A binder for this site on a bacterial YCII-related domain-containing protein has a mixed chemical problem to solve. Helices and strands present nonpolar side chains alongside acidic groups and polar backbone, and burying a polar group is costly unless a new partner replaces the water it loses. The starting design, a 65-residue minibinder, meets this surface with its second helix. All structures and binding outcomes here come from computational prediction rather than measurement.

Target sequence: MRSMPSSPTPSPRAGSDRRPESQPEFLGRPVESDLPRASCLMSAVVAGVETRRPDMKYFVLLAGYGEMRTWDELTPEEQEAGIARHVAFGEACAARDGVEIVSAEALGDGSSATTLRTRGGQMTVTDGPFAEAAEHIGGYYLLDAPDLDTVIELCRILPAYDIDIRPVIDTP

Starting binder sequence: MSPEIKSLISELIKRLKEYIRVVAEFEKNKGSLSSRERFRYVFRLATLFSQIKKLVKKLEKAINS

In silico complex, binder last:
């Protein structure tokens, strides 16, 4: 029986646009008449210049090579094309303002994984990945980037991995 | 020399030394590497090259400002 893909896409950007068309945003405009500049400055400081992601890091986990294949299952031609895409990705990251590869490593496949699980205070150690999805983890990039959309755009250059992108939580 | 430029040069030297070391290791072993091991070397070198290019770009901007 074939399962239909459900492409669960939680569109995080849904509904983020509350452009109140209306009023000039502050009529009073910071009250002062030279305010346009003061208002603009205040907006930049308050509205989220900072309170959002001025310097975000994203962990980009690479899994699988084209439809659940591992590296060793690729033809030499596919391997060379994949290498070229990784080179192009690095070049694009270097060229893009605000983007930088902080670190990156190729990882062993799922057969080299070791999993620790704790249940009821008891830890077990087993060979293999912690879940079926982790079977094909093959590497990662850690990126500085201004936002998720930029990371997604750059990742289109990579081979057709399944990719899990997580923002790194910034802690002092 | 500005502290920013000095810091960038220091980082660039570090990455160039690592690049040179990895190239030498790759050349020494390449006749005995599996396809997967060869990919790991190239992946690492490509990453280092990208980081080096970014540092050069930052340094050029700092010198020209």
């Amino acid at each position: 029986m074939r399962s239909m893909p459900s492409s669960p896409t939680p569109s995080p950007r849904a509904g983020s646009d509350r452009r109140p068309e209306s009023q000039p945003e502050f009529l009073g405009r910071p009250v002062e008449s030279d305010l346009p500049r003061a208002s603009c400055l205040m907006s930049a400081v308050v509205a989220g210049v900072e309170t959002r992601r001025p310097d975000m890091k994203y962990f980009v986990l690479l899994a699988g090579y084209g439809e659940m294949r591992t590296w060793d299952e690729l033809t030499p031609e596919e391997q060379e094309a994949g290498i070229a895409r990784h080179v192009a990705f690095g070049e694009a990251c270097a060229a893009r303002d605000g983007v930088e590869i902080v670190s990156a490593e190729a990882l062993g496949d799922g057969s080299s994984a070791t999993t620790l699980r704790t249940r009821g205070g008891q830890m077990t150690v087993t060979d293999g990945p912690f879940a079926e999805a982790a079977e094909h983890i093959g590497g990662y990039y850690l990126l500085d980037a201004p936002d998720l959309d930029t990371v997604i755009e750059l990742c289109r250059i990579l081979p057709a991995y399944d990719i899990d992108i997580r923002p790194v939580i910034d802690t002092p | 020399m500005s502290p920013e430029i000095k810091s960038l040069i220091s980082e660039l030297i570090k990455r160039l030394k690592e690049y040179i070391r990895v190239v030498a290791e790759f050349e020494k072993n390449k006749g005995s590497l599996s396809s997967r091991e060869r990919f790991r070397y190239v992946f690492r070198l490509a990453t280092l090259f990208s980081q080096i290019k970014k540092l050069v770009k930052k340094l050029e901007k700092a010198i020209n400002s």

## Candidate 1: positions 51 and 65

Changing binder Gln51 to His and Ser65 to Gln lowers predicted affinity relative to the starting design. Gln51 hydrogen-bonds to the backbone of target Ile101 and Val102, whereas Ser65 has no stable contact. The candidate cannot be placed reliably on the target, so its contacts are unknown, but a rigid histidine ring may fail to reproduce the bonds of a flexible amide.

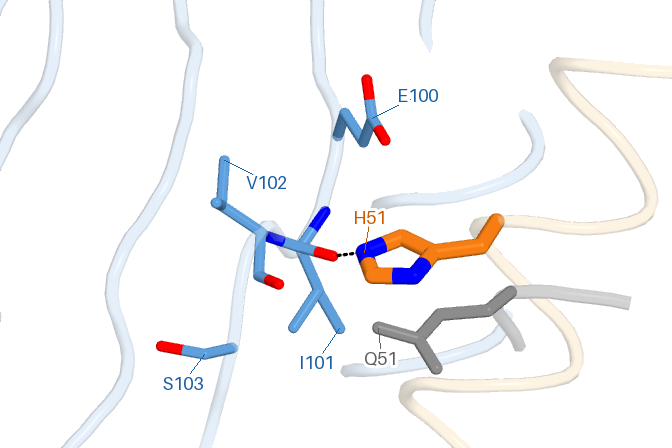
Gln51 to His near target Ile101 and Val102, with the old side chain gray, the new one orange and target residues blue. In every panel, a dashed line is a polar contact in that particular model; a bond that most other predictions lack is treated as absent in the text.

## Candidate 2: positions 36, 42 and 49

With binder Arg36 to Gly, Val42 to Lys and Phe49 to Arg, predicted affinity is much higher. Arg36 lies against target Trp71 and Asp109, while glycine only grazes Trp71. Lys42 keeps valine's contact with target Ile83, as its hydrocarbon stem allows. Arg49 brushes target Val87 and Glu91, where phenylalanine had no lasting contact. Binder Ser35 loses its hydrogen bond to target Gln79. These contacts do not explain the gain, but all three replacements carry forward in the best design so far.

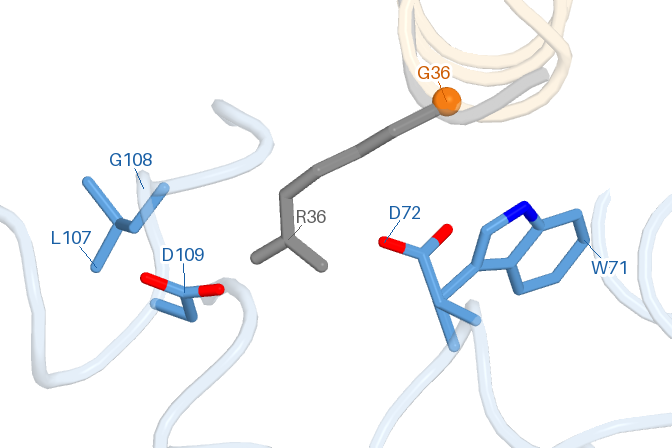
Arg36 to Gly near target Trp71, Asp72 and Asp109.

## Candidate 3: positions 50, 54 and 58

Binder Ser50 to Tyr, Lys54 to Met and Lys58 to Tyr give far lower predicted affinity than the best design so far. Ser50 hydrogen-bonds to the backbone of target Gly90, Lys54 does so with Ala94, Arg96 and Val99, and Lys58 forms a salt bridge with target Glu100. No dependable binding arrangement emerges. Losing both positive charges could be responsible, as could crowding at Gly90.

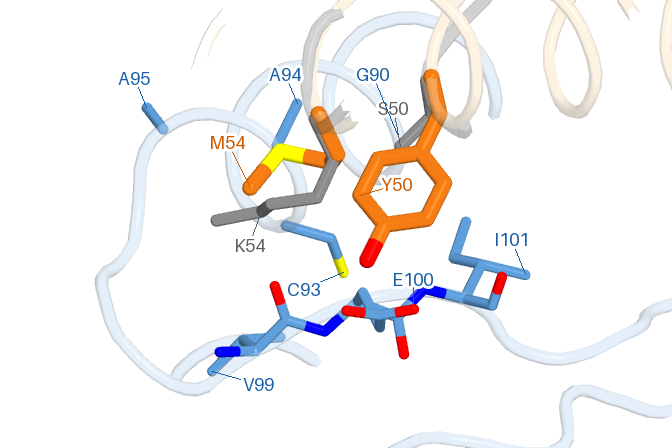
Lys54 to Met and Ser50 to Tyr, overlaid on the earlier pose near target Gly90, Ala94 and Val99.

## Candidate 4: positions 43, 54 and 57

Predicted affinity falls sharply with binder Phe43 to Met, Lys54 to Asn and Lys57 to Tyr. Phe43 nestles among target His86, Ala104, Glu105, Ala106 and Tyr141, and Lys57 hydrogen-bonds to the backbone of target Ala94 and Ala95. The new contacts are uncertain. Methionine lacks a flat ring, and asparagine may be too short to reach the partners of Lys54.

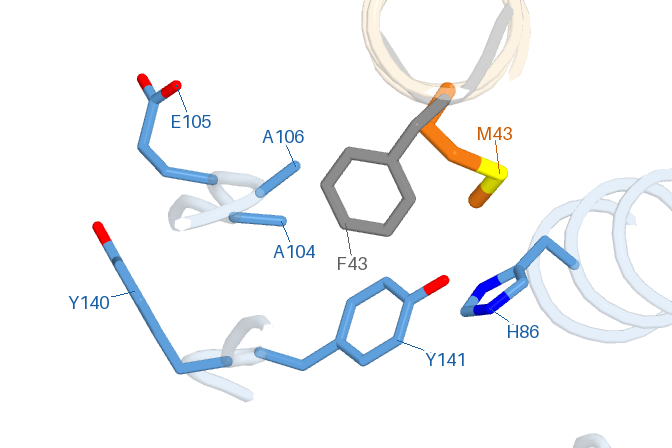
Phe43 to Met, overlaid on the earlier pose near target His86, Ala104 and Tyr141.

## Candidate 5: positions 43 and 57

Binder Phe43 to Ile with Lys57 to Glu also leaves predicted affinity much lower, with no reliable placement. Branched isoleucine may fit poorly into the space the ring fills, and glutamate cannot donate lysine's hydrogen bonds to the target backbone.

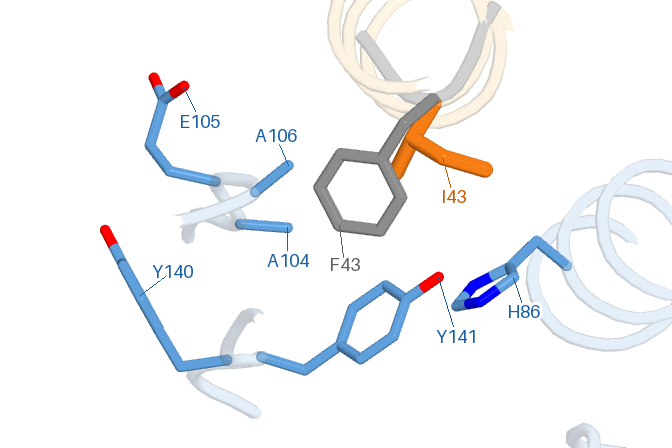
Phe43 to Ile near target His86, Ala104 and Tyr141.

## Candidate 6: positions 44 and 46

Replacing binder Arg44 with Val and Ala46 with Leu causes a large drop in predicted affinity. Neither residue at 44 holds a contact. Ala46 rests on target Val87, and leucine reaches His86 as well, while binder Arg49 gains a salt bridge to target Glu91. The added contacts do not account for the loss. Leucine may be too bulky, or valine may weaken the helix.

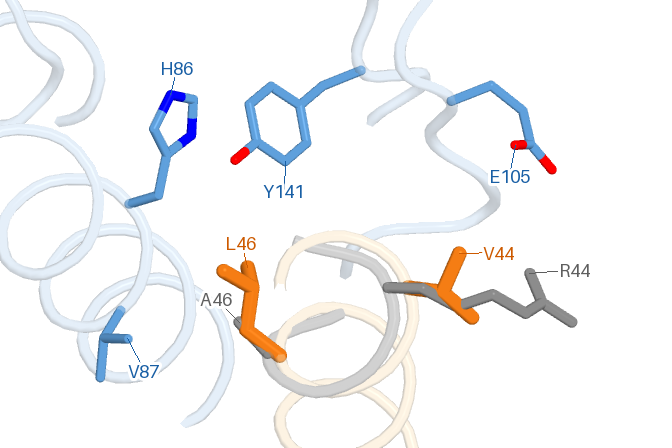
Ala46 to Leu and Arg44 to Val near target His86, Val87 and Glu105.

## Candidate 7: positions 47 and 57

After binder Thr47 to Ile and Lys57 to Tyr, predicted affinity is about the same. Isoleucine extends threonine's contact with target Ala104 to Ile101 and Tyr141. Tyrosine gives up the backbone bonds of Lys57 and merely skims target Asp97. A gain may offset a loss, or both effects may be small. Neither replacement is kept.

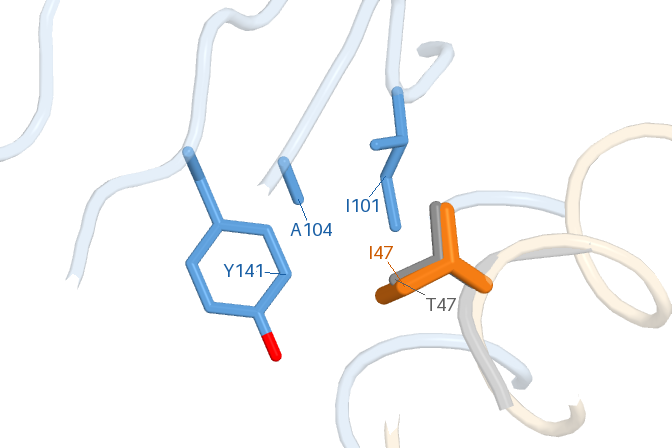
Thr47 to Ile near target Ile101, Ala104 and Tyr141.

## Candidate 8: positions 46 and 47

For binder Ala46 to Leu with Thr47 to Ser, predicted affinity is far lower, and the binder's placement is uncertain. Leucine again adds bulk opposite target Val87, while serine removes a methyl group opposite target Ala104. Either could disturb the fit.

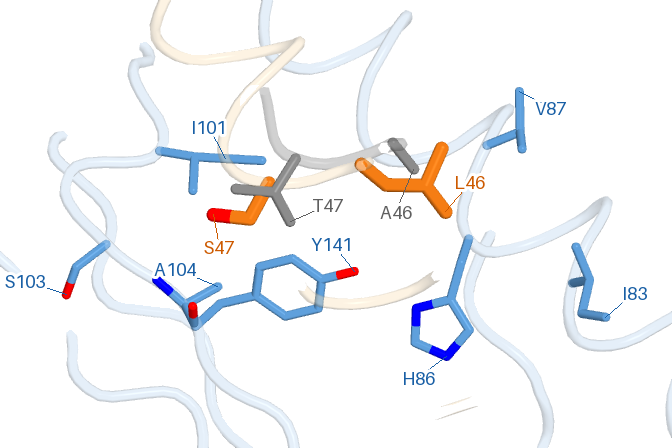
Ala46 to Leu and Thr47 to Ser near target Val87 and Ala104.

## Candidate 9: positions 54 and 57

Binder Lys54 to Pro and Lys57 to Arg reduce predicted affinity greatly. Proline touches target Ala94 but makes none of lysine's hydrogen bonds, and Arg57 bonds to Ala94 without Ala95. The binder shifts, separating Phe43 from target Ala106 and Thr47 from target Ala104, and breaking the Ser50 bond to target Gly90. Proline's tendency to distort helices may explain why the disruption spreads.

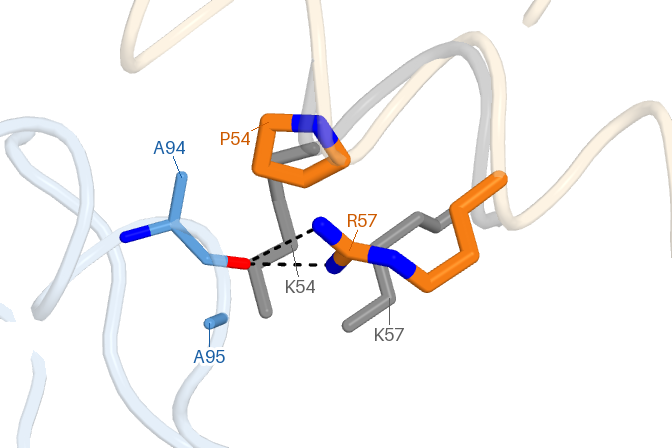
Lys54 to Pro and Lys57 to Arg near target Ala94 and Ala95, with the old binder overlaid on the new pose.

## Candidate 10: positions 43 and 51

The pairing of binder Phe43 to Tyr and Gln51 to Gly has much lower predicted affinity and no trustworthy pose. Tyrosine brings a hydroxyl into a closely packed spot, where it may lack room or a partner. Glycine removes the amide that bonds to the target strand and favors a helix less.

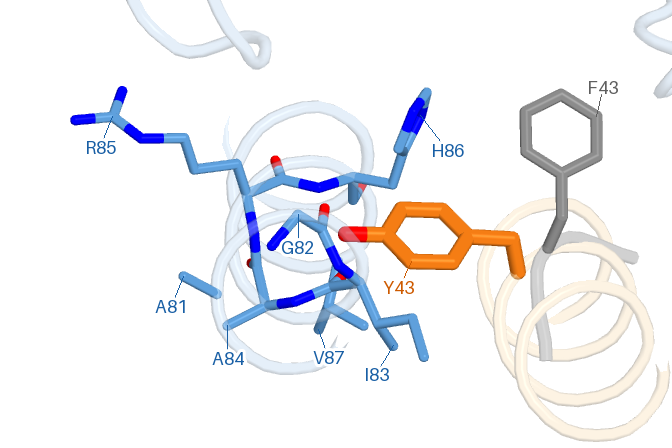
Phe43 to Tyr, overlaid on the earlier pose near target Ile83, His86 and Val87.

## Candidate 11: positions 39, 46 and 57

Predicted affinity is far lower with binder Phe39 to Tyr, Ala46 to Leu and Lys57 to Pro. Phe39 packs against target Trp71, Ile83 and His86, and tyrosine keeps the first two while hydrogen-bonding to His86. Leu46 again meets target His86 and Val87, binder Ser35 regains target Gln79, and Pro57 loses hold of the target. The new bonds may be outweighed by leucine's bulk or by proline in the helix.

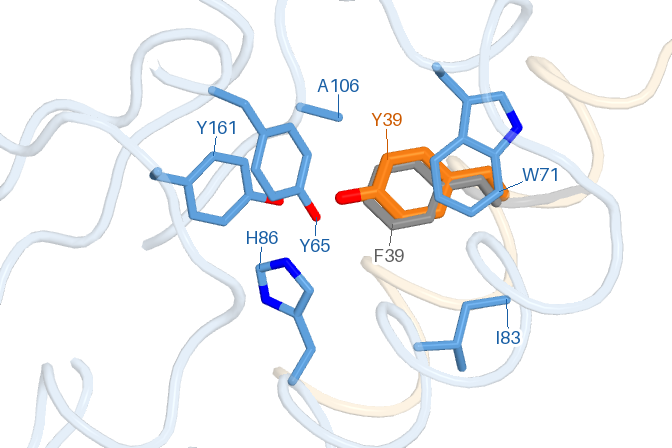
Phe39 to Tyr near target Trp71, Ile83 and His86.

## Candidate 12: positions 47 and 50

Binder Thr47 to Leu and Ser50 to Tyr bring a steep fall in predicted affinity, leaving the contacts unresolved. Serine lies against target Gly90, whose lack of a side chain allows a close approach. A tyrosine ring could hold the helices apart, although leucine opposite target Ala104 may also contribute.

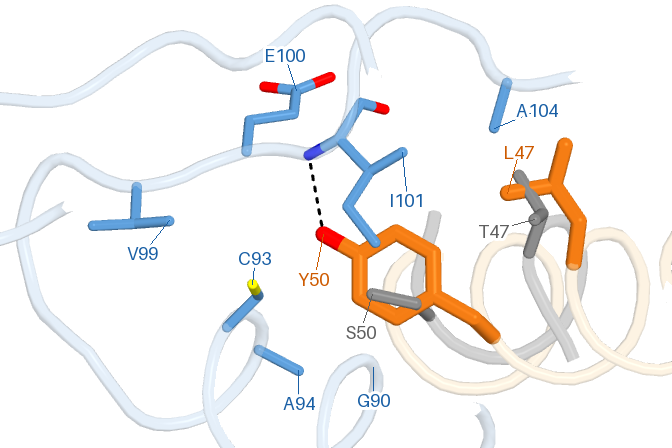
Ser50 to Tyr and Thr47 to Leu near target Gly90, Ile101 and Ala104.

## Candidate 13: positions 44 and 47

Changing binder Arg44 to Lys and Thr47 to Val raises predicted affinity. Lysine lightly touches target Glu105, where arginine had no stable contact, and valine retains target Ala104 as the binder shifts. Valine has threonine's shape with a methyl in place of the hydroxyl, which may be easier to bury, though its effect is not isolated. Both replacements join the best design so far.

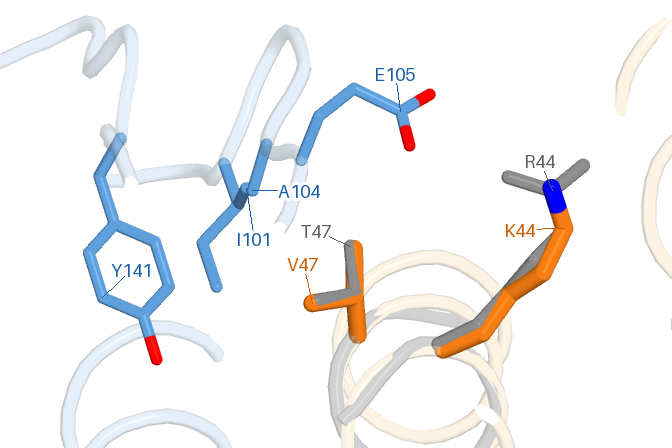
Thr47 to Val and Arg44 to Lys near target Ala104 and Glu105.

## Candidate 14: positions 50 and 51

With binder Ser50 to Met and Gln51 to Leu, predicted affinity is much lower than for this updated design. No reliable pose is found. Neither side chain can reproduce the hydrogen bonds to target Gly90, Ile101 and Val102, so backbone groups may be left without partners.

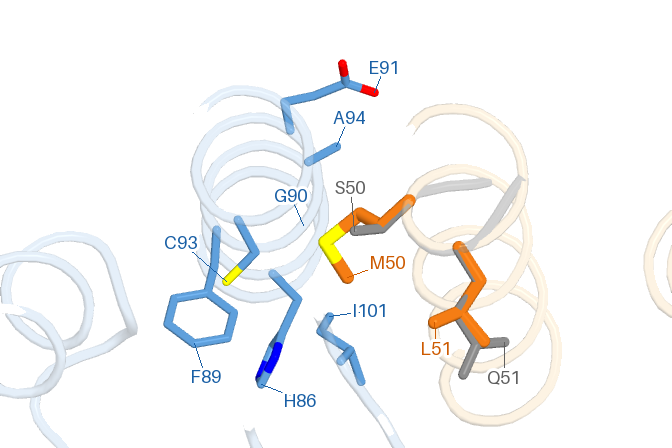
Ser50 to Met and Gln51 to Leu, overlaid on the earlier pose near target Gly90 and Ile101.

## Candidate 15: positions 40, 42 and 57

Binder Arg40 to Gln, Lys42 to Asn and Lys57 to Ser leave predicted affinity essentially unchanged. The binder shifts, contact from position 40 to target Ala106 becomes faint, and Asn42 still meets target Ile83. Serine loses the contact with target Ala94, which Lys57 by now only packs against. These charges appear dispensable together, but the replacements are not retained.

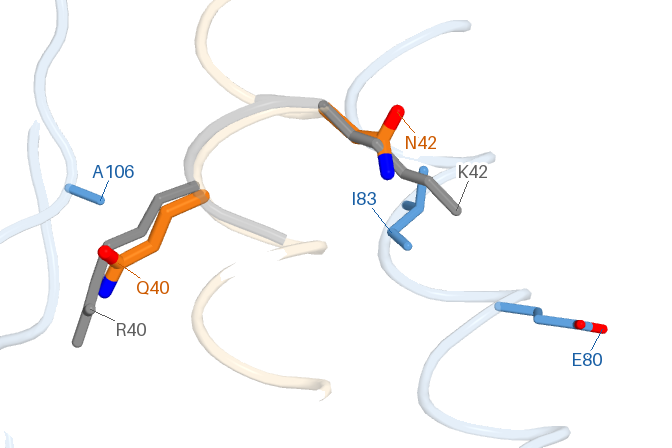
Arg40 to Gln and Lys42 to Asn near target Glu80, Ile83 and Ala106.

## Candidate 16: positions 39, 54 and 61

A large loss of predicted affinity follows binder Phe39 to Ala, Lys54 to Met and Lys61 to Arg. In a shifted pose, alanine touches target Trp71 and Ile83 but misses His86. Methionine preserves packing against target Ala94 and Glu100 without lysine's backbone bonds, and position 61 stays out of contact. The missing ring and the missing amino group are both plausible causes.

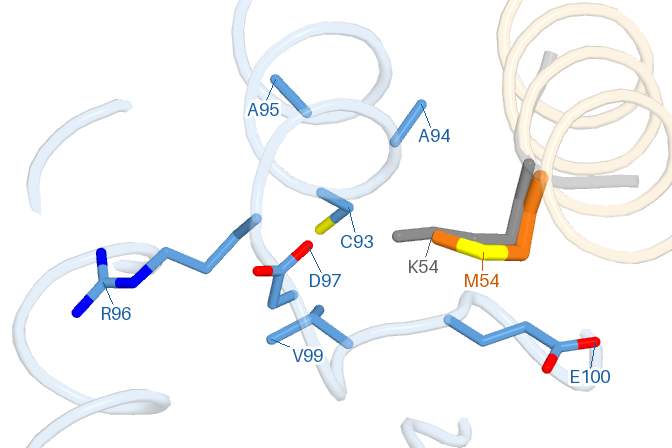
Lys54 to Met near target Ala94, Arg96, Val99 and Glu100.

## Candidate 17: positions 47, 58 and 61

Binder Val47 to Phe, Lys58 to His and Lys61 to Arg make predicted affinity far lower. Phenylalanine spreads from target Ala104 across Ile101, Val102 and Ser103, and the binder moves. Histidine trades the salt bridge to target Glu100 for a glancing contact, while Arg61 gains one to target Asp97. The ring may displace the helix, and the new charge pair may not compensate for the old.

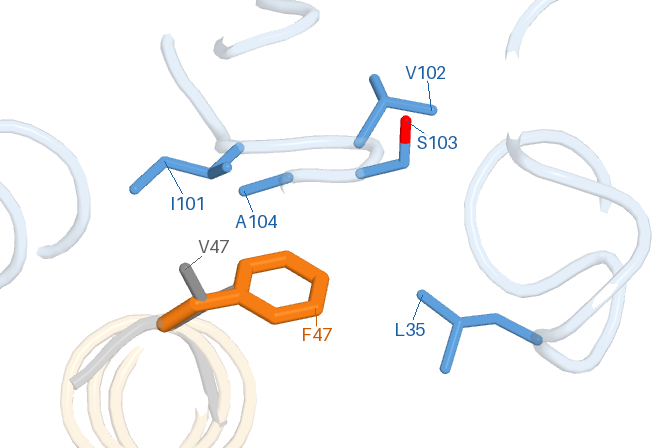
Val47 to Phe near target Ile101 and Ala104, with the old binder overlaid on the new pose.

## Candidate 18: positions 28 and 49

Predicted affinity is higher with binder Lys28 to Arg and Arg49 to Met. Position 28, in the first helix, holds no target contact before or after. Methionine gives up arginine's faint contacts with target Val87 and Glu91, and the binder shifts. The contacts at these positions offer no clear explanation. Both replacements are kept.

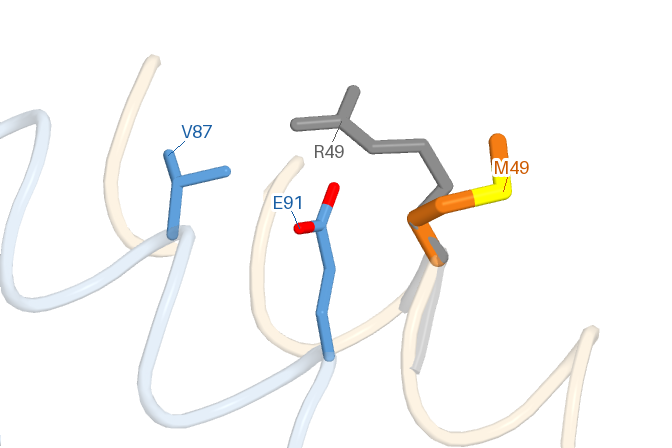
Arg49 to Met near target Val87 and Glu91.

## What the target asks of a binder

Candidate 18 is the best design overall, with far higher predicted affinity than the start and a confidently modelled interface. It carries Arg28, Gly36, Lys42, Lys44, Val47 and Met49.

Final binder sequence: MSPEIKSLISELIKRLKEYIRVVAEFERNKGSLSSGERFRYKFKLAVLMSQIKKLVKKLEKAINS

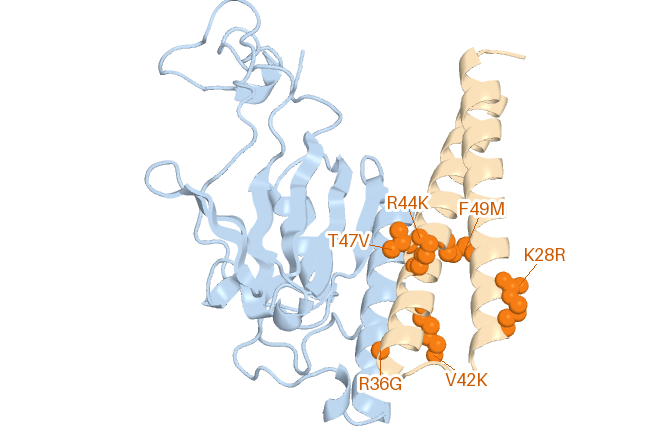
The final complex, with the target pale blue, the binder pale orange and side chains that differ from the start as orange spheres.

The predictions favor a helix with phenylalanine at 39, against target Trp71, Ile83 and His86, and at 43, between target His86, Ala104 and Tyr141. Small residues suit the close approach that follows: Ala46 at target Val87, Val47 at target Ala104 and Ser50 at target Gly90. Isoleucine also appears tolerated at 47.

Polar contacts complete the modelled interface. Binder Gln51 bonds to the backbone of target Ile101 and Val102, and Lys54 to that of Ala94, Arg96 and Val99. Binder Lys53 and Lys58 pair with target Glu91 and Glu100, respectively, and Ser35 bonds to target Trp71 and Asp72. Binder positions 40, 42 and 57 appear more forgiving.

Because replacements are always tested together, individual preferences remain inferences. The predictions argue against bulk at 46 and 50, an aromatic ring at 47, proline within the binding helix, and replacing Phe39, Phe43, Gln51, Lys54 or Lys58. They favor a close fit with partnered backbone groups over simply adding contacts.